The target is ABC-three component system middle component 7, from Bacillota, or possibly one domain of it: MKLPNKVTPFKESIIAKFVPVLDKLRSESLSPSELYKAVKTKVNGISEFMEILVCLFLLEKIELAEHEEVIQYVKDDKE

The starting binder is a nanobody, numbered sequentially along its chain: QVQLQESGGGLVQAGGSLRLSCKASGITLSPYLMTWYRQAPGKERELVALILNEDLSLTVDSVKGRFTISRDNVQNTVYLEMNNLKPEDTAVYYCNAAARATQRKYWGQGTQVTVSS

All structures and outcomes here are computed rather than measured, with each mutation's effect inferred from a predicted interface.

## Step 1: Position 50

L50F enlarges a CDR2 leucine that rests against the target's Met50. As a result, predicted affinity decreases, so the starting design stays. The model cannot place the variant with confidence, perhaps because a rigid ring crowds a spot that leucine already fills.

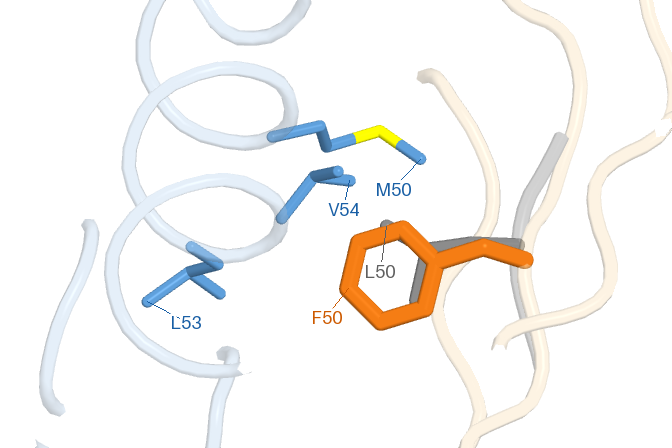
L50F near the target's Met50, Leu53 and Val54, with the old side chain gray, the new one orange and target residues blue. The close-ups each come from a single predicted structure, whose polar contacts are dashed; the text counts only contacts that most of the models share.

## Step 2: Position 103

Q103R replaces a CDR3 glutamine that grazes the target's Leu58 and Glu60. Predicted affinity goes up, and this becomes the working design.

Arg103 only brushes the target's Leu58, Leu59 and Glu60, but a positive charge near that glutamate plausibly helps. Elsewhere, the binder's Tyr37 gains packing and a hydrogen bond with the target's Glu51.

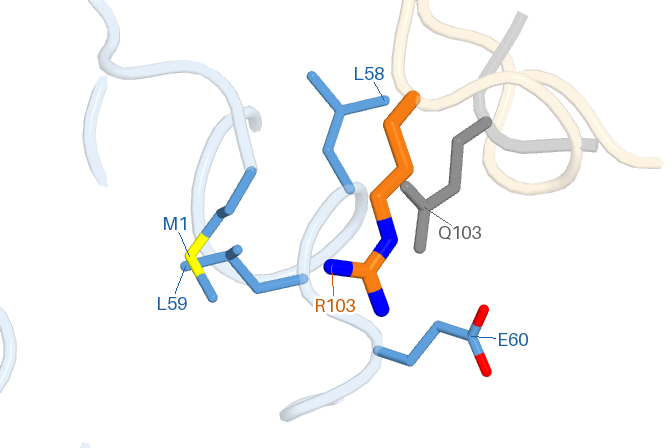
Q103R near the target's Leu58, Leu59 and Glu60.

## Step 3: Positions 31 and 58

P31I changes a CDR1 proline at the edge of the target's Phe57, while L58Y changes a CDR2 leucine nestled against the target's Pro32, Phe49 and Met50. The predicted outcome is a large loss of affinity, and both are dropped.

No reliable binding arrangement emerges. Tyrosine may be too bulky for that hydrophobic patch, though losing the proline could also matter.

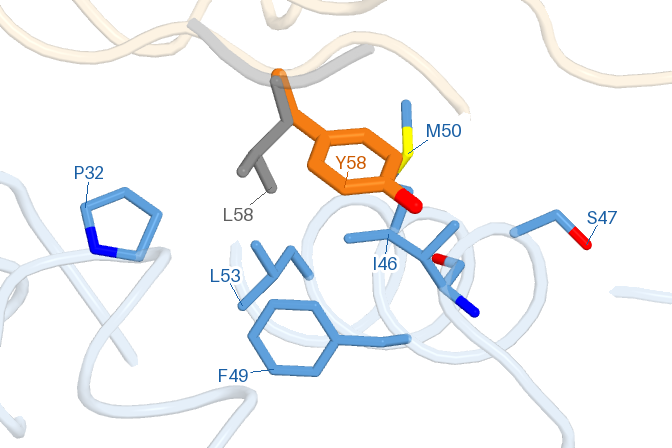
L58Y overlaid on the earlier pose, near the target's Pro32, Phe49 and Met50.

## Step 4: Position 100

R100S shortens a CDR3 arginine that lies against the target's Phe57 and Glu60 and hydrogen-bonds to the backbone of Phe57 and Ile62. With this mutation, modelled affinity decreases, so arginine stays. The variant's placement is uncertain, and serine probably lacks the reach to replace those contacts.

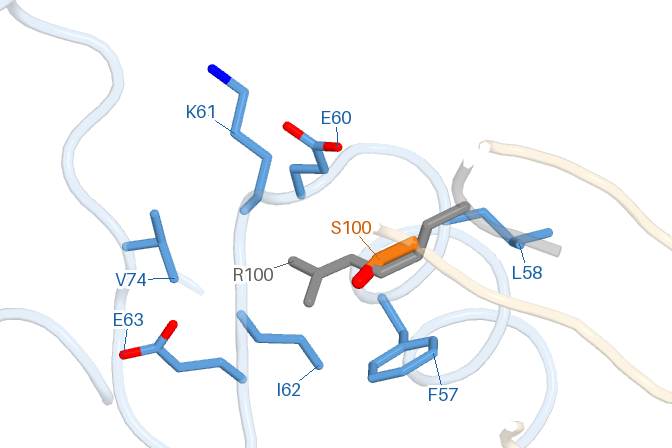
R100S near the target's Phe57, Glu60 and Ile62.

## Step 5: Positions 32 and 104

Y32M in CDR1 and R104N in CDR3 alter residues that skim the target's Phe57 and Leu58, respectively. Predicted affinity stays about the same, and the working design is unchanged.

Neither new residue makes a lasting target contact, suggesting both are peripheral. The binder's Tyr37 and Leu47 also let go of the target's Glu51 at no evident cost.

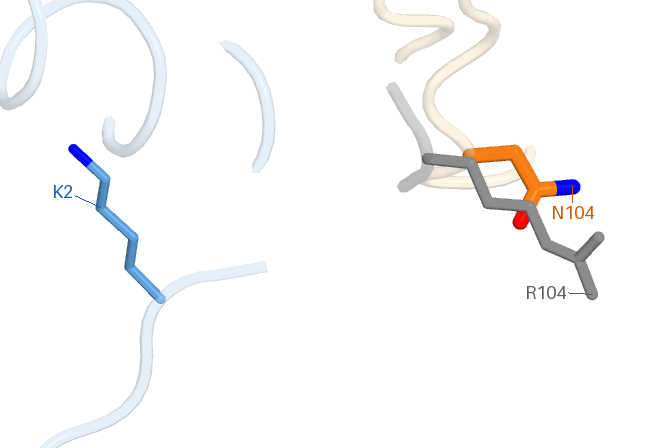
R104N near the target's Lys2.

## Step 6: Position 58

L58D puts an acid in place of the binder leucine that meets the target's Pro32, Phe49 and Met50. The prediction is a loss of affinity, and leucine is retained.

The model finds no convincing fit. Burying aspartate here would likely strip water from its charge without offering a partner in return.

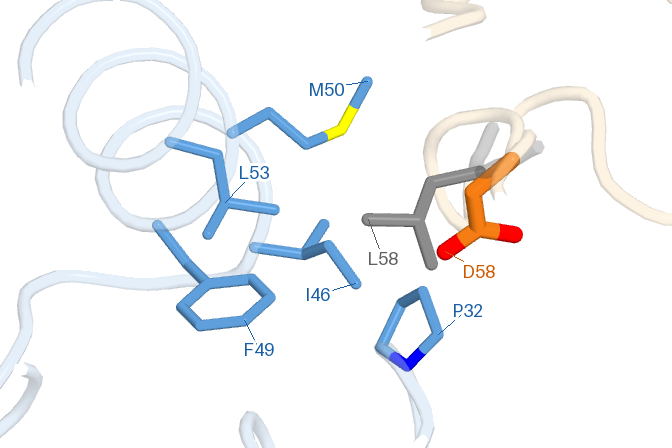
L58D overlaid on the earlier pose, near the target's Pro32, Phe49 and Met50.

## Step 7: Positions 32 and 33

Y32L and L33Y swap two CDR1 neighbors: Tyr32 grazes the target's Phe57, and Leu33 sits against its Val54 and Phe57. After the swap, predicted affinity roughly holds, and the pair is not adopted.

The binder's Leu32 has no steady contact, and Tyr33 keeps only Phe57. Meanwhile its Leu50 picks up the target's Val54, and its Leu52 reaches Pro32 and Phe57, which may compensate.

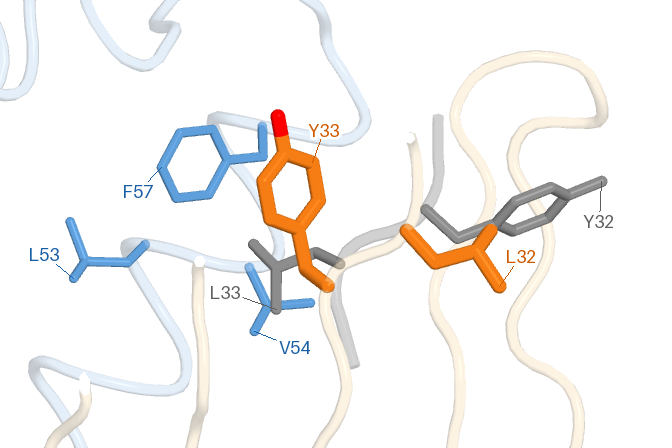
L33Y and Y32L near the target's Leu53, Val54 and Phe57.

## Step 8: Position 100

R100K substitutes lysine for the arginine that touches the target's Phe57 and Glu60 and bonds to its backbone. Computed affinity stays about level, so the working design keeps arginine.

Lys100 preserves the packing without the hydrogen bonds. The binder's Tyr37 and Val60 also lose the target's Glu51 and Ile46, respectively. Given the serine result, length and positive charge seem more important than those backbone bonds.

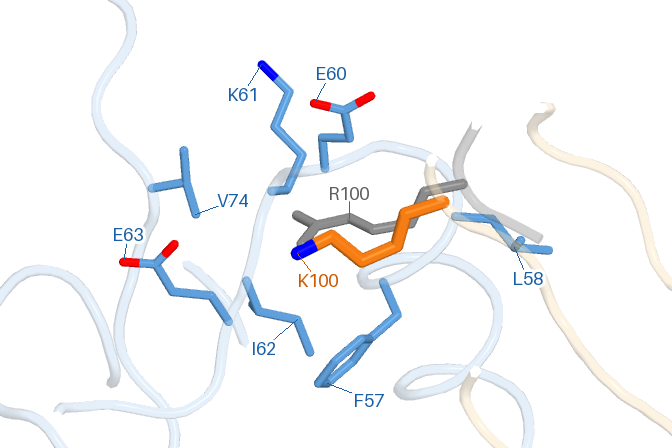
R100K near the target's Phe57, Glu60 and Ile62.

## Step 9: Positions 98 and 99

A98S and A99P change two CDR3 alanines, the first pressed against the target's Leu58 and the second just touching it. The predicted outcome is a steep loss of affinity, and neither is kept.

The variant has no dependable pose. Serine brings a hydroxyl to a hydrophobic contact and proline restricts the backbone, so either could be responsible.

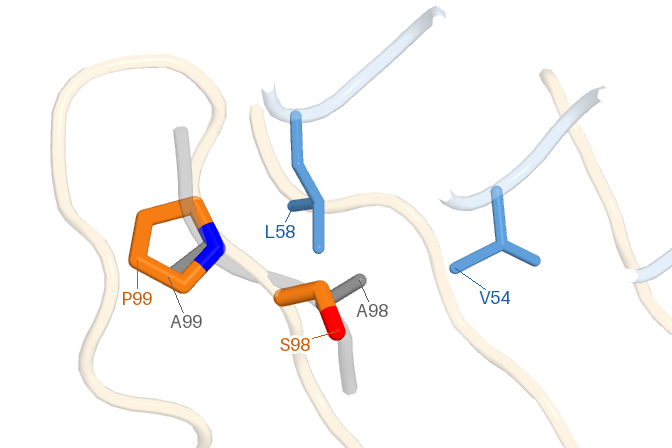
A98S and A99P near the target's Val54 and Leu58.

## Step 10: Positions 33 and 100

L33M and R100M put methionine at two binder positions that share the target's Phe57. Leu33 also contacts the target's Val54, and Arg100 its Glu60 and backbone. As a result, predicted affinity decreases sharply, and both are discarded.

The model cannot settle on a placement. Lost charge at 100 is a plausible cause, but a more flexible side chain at 33 may contribute.

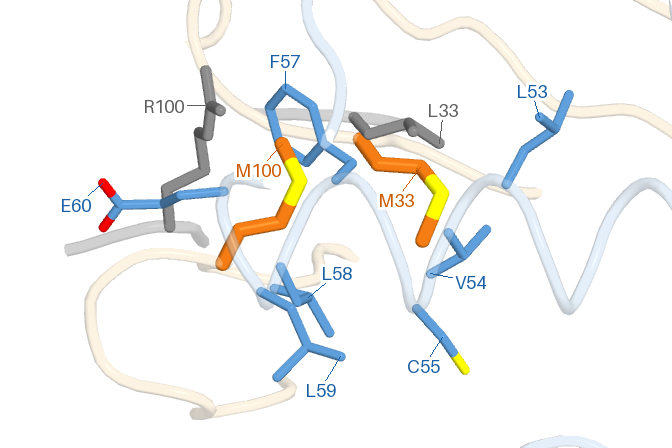
R100M and L33M overlaid on the earlier pose, near the target's Val54, Phe57 and Glu60.

## Step 11: Positions 53 and 56

N53G and L56N alter CDR2, where Asn53 leans on the target's Leu64 and Leu56 on its Pro32 and Glu69. Predicted affinity goes up, and both join Q103R in the working design.

Gly53 barely reaches Leu64, while Asn56 keeps Pro32 and hydrogen-bonds to the Glu69 backbone. The binder's Arg100 gains a salt bridge with the target's Glu63, though Tyr37 and Val60 lose their Glu51 and Ile46 contacts. An amide may suit this partly polar site, and glycine may relax the loop, but their contributions cannot be separated.

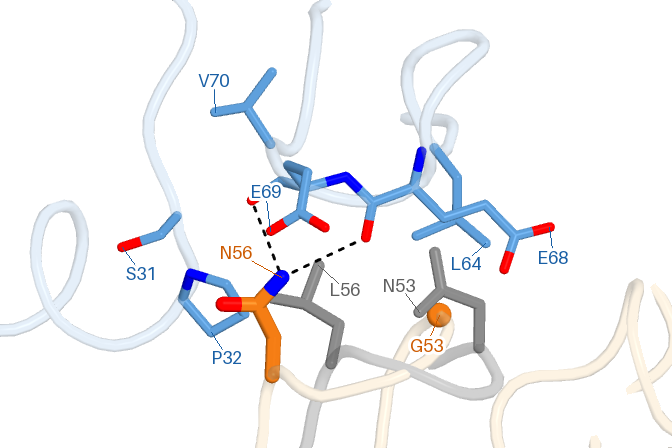
L56N and N53G near the target's Pro32, Leu64 and Glu69.

## Step 12: Positions 33 and 52

L33I reshapes the CDR1 leucine on the target's Val54 and Phe57, and L52W enlarges a CDR2 leucine on its Leu64 and Ile71. The prediction is a gain of affinity, and both are carried forward.

Ile33 keeps the same partners. Trp52 retains its own and extends to the target's Phe57, Ile62 and Glu63. Its broad ring probably covers this largely hydrophobic surface better, although it was not tested without L33I.

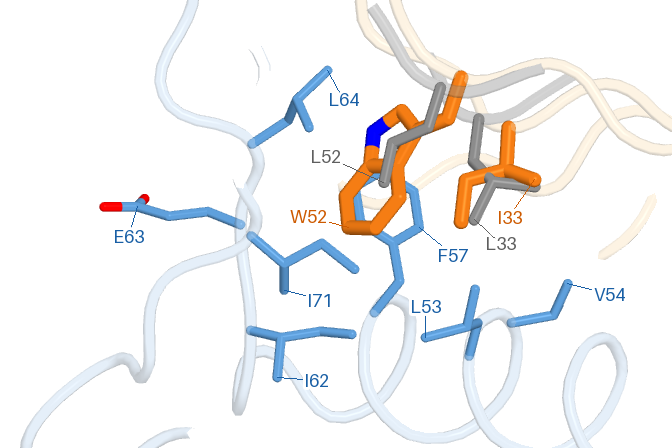
L52W and L33I near the target's Val54, Phe57, Ile62, Leu64 and Ile71.

## Step 13: Positions 53 and 99

G53Y and A99F add rings where the binder has only light contact: Gly53 with the target's Leu64 and Glu69, Ala99 with its Leu58. With these mutations, modelled affinity falls steeply, and the working design stands.

Tyr53 lies against the target's Leu64 and Glu66, and Phe99 grazes Phe57. These contacts do not explain the drop, though the added bulk might distort either loop.

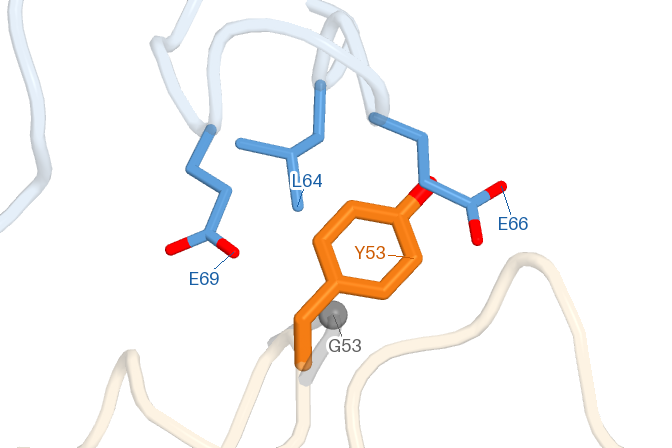
G53Y near the target's Leu64, Glu66 and Glu69.

## Step 14: Positions 52 and 104

W52K replaces the tryptophan spanning the target's Phe57, Ile62, Glu63, Leu64 and Ile71, and R104V replaces an arginine skimming its Leu58. Predicted affinity goes far down, so neither stays.

No trustworthy pose is found. Trading a broad ring for a charged chain is the likelier cause, since position 104 tolerated a change in step 5.

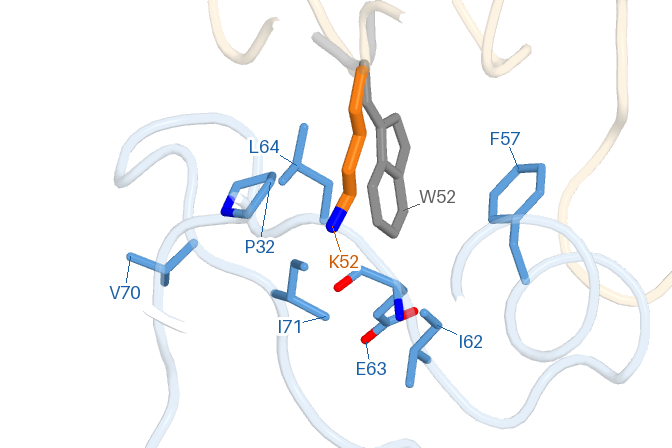
W52K overlaid on the earlier pose, near the target's Phe57, Ile62, Leu64 and Ile71.

## Step 15: Position 31

P31A removes the CDR1 proline at the fringe of the target's Phe57. The predicted outcome is essentially no change in affinity, and proline remains. Ala31 makes the same faint contact, suggesting that the ring adds little.

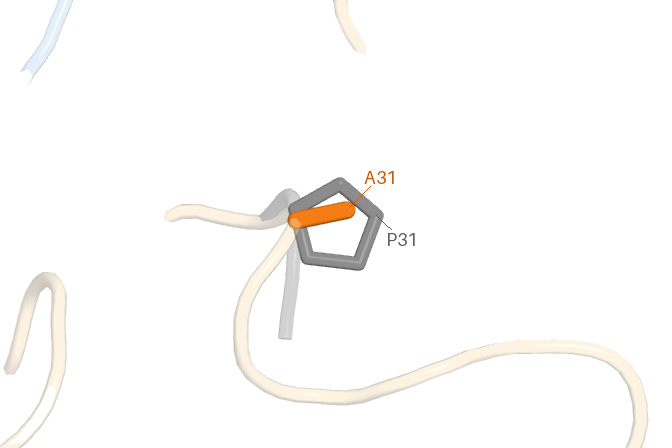
P31A, with no target residue close enough to be drawn.

## Step 16: Positions 33 and 104

I33D changes the isoleucine against the target's Val54 and Phe57, while R104L changes the arginine grazing its Leu58. As a result, predicted affinity decreases greatly, and both are set aside.

The variant cannot be placed reliably. An acid facing two hydrophobic side chains is the natural suspect, though R104L may share the blame.

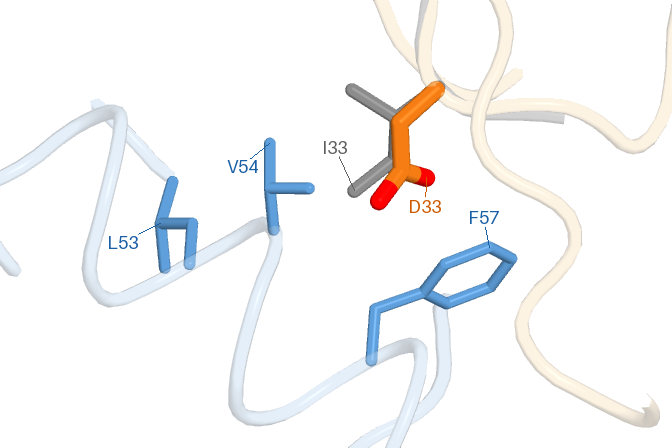
I33D overlaid on the earlier pose, near the target's Leu53, Val54 and Phe57.

## Step 17: Positions 31 and 50

P31R replaces the proline bordering the target's Phe57, and L50I moves the branch of the leucine on its Met50. Computed affinity goes down, leaving the working design as it was.

Arg31 still grazes Phe57, Ile50 still meets the target's Met50, and the binder's Val60 now touches that methionine too. The contacts offer no clear explanation.

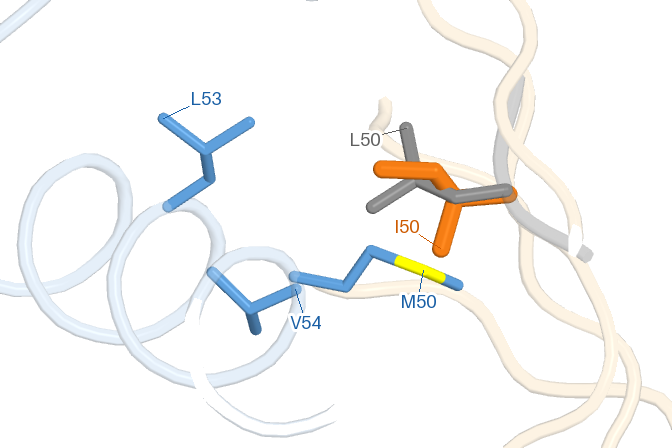
L50I near the target's Met50, Leu53 and Val54.

## Step 18: Positions 56 and 100

N56D changes the asparagine that touches the target's Pro32 and hydrogen-bonds to its Glu69. R100W changes the arginine that lies on the target's Phe57 and Glu60 and bonds to its Ile62 backbone. The prediction is a large loss of affinity, and neither is taken up.

Asp56 keeps Pro32 but bonds to the target's Ser31 and Ser33 instead of Glu69. Trp100 meets Phe57, Glu60 and Glu63 without the backbone bond. Both mutations make the binder more negative beside target glutamates, which may explain the loss.

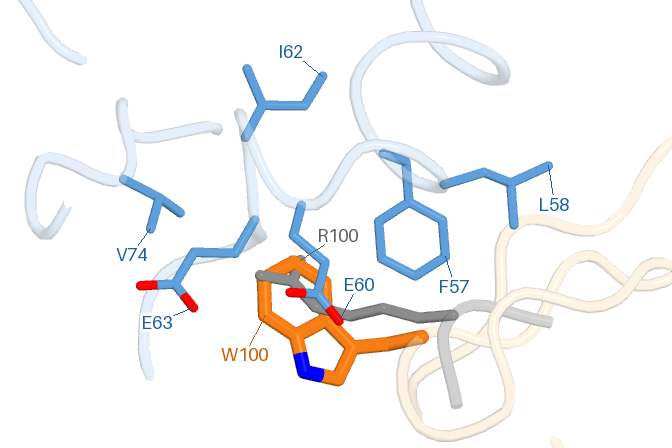
R100W near the target's Phe57, Glu60, Ile62 and Glu63.

## What this target wants

The best design overall is the one from step 12, carrying L33I, L52W, N53G, L56N and Q103R: QVQLQESGGGLVQAGGSLRLSCKASGITLSPYIMTWYRQAPGKERELVALIWGEDNSLTVDSVKGRFTISRDNVQNTVYLEMNNLKPEDTAVYYCNAAARATRRKYWGQGTQVTVSS

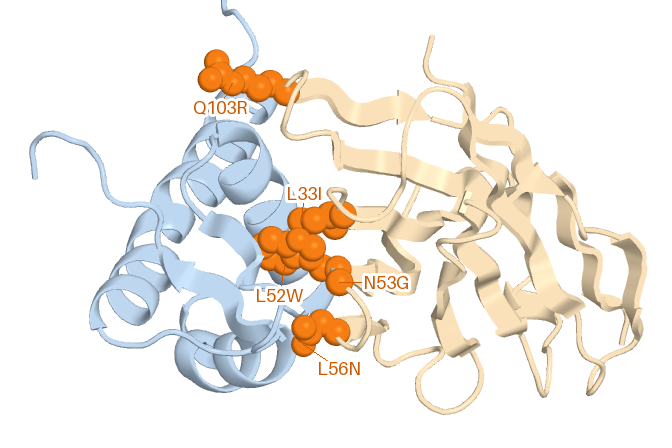
The final complex, with the target pale blue, the binder pale orange and side chains that differ from the start as orange spheres.

Its predicted affinity is far above the starting design's, although the modelled interface is only moderately confident.

The predictions favor a hydrophobic center. The binder's Ile33 covers the target's Val54 and Phe57, and Trp52 spreads from Phe57 to Leu64 and Ile71. Leucines at binder positions 50 and 58 meet the target's Met50, supported by framework residues Leu47 and Val60, while Ala98 and Lys105 rest on the target's Leu58.

Around the acidic rim, they favor a long, positive side chain at binder position 100, an arginine at 103, which finally forms a salt bridge with the target's Glu60, and Asn56 bonding to the target's Glu69, paired with Gly53.

They argue against an acid at binder position 58, phenylalanine at 50 and serine at 100. On the weaker evidence of paired mutations, they also discourage charge at 33 or 52, tyrosine at 53 or 58, uncharged replacements at 100 and changes to the alanines at 98 and 99.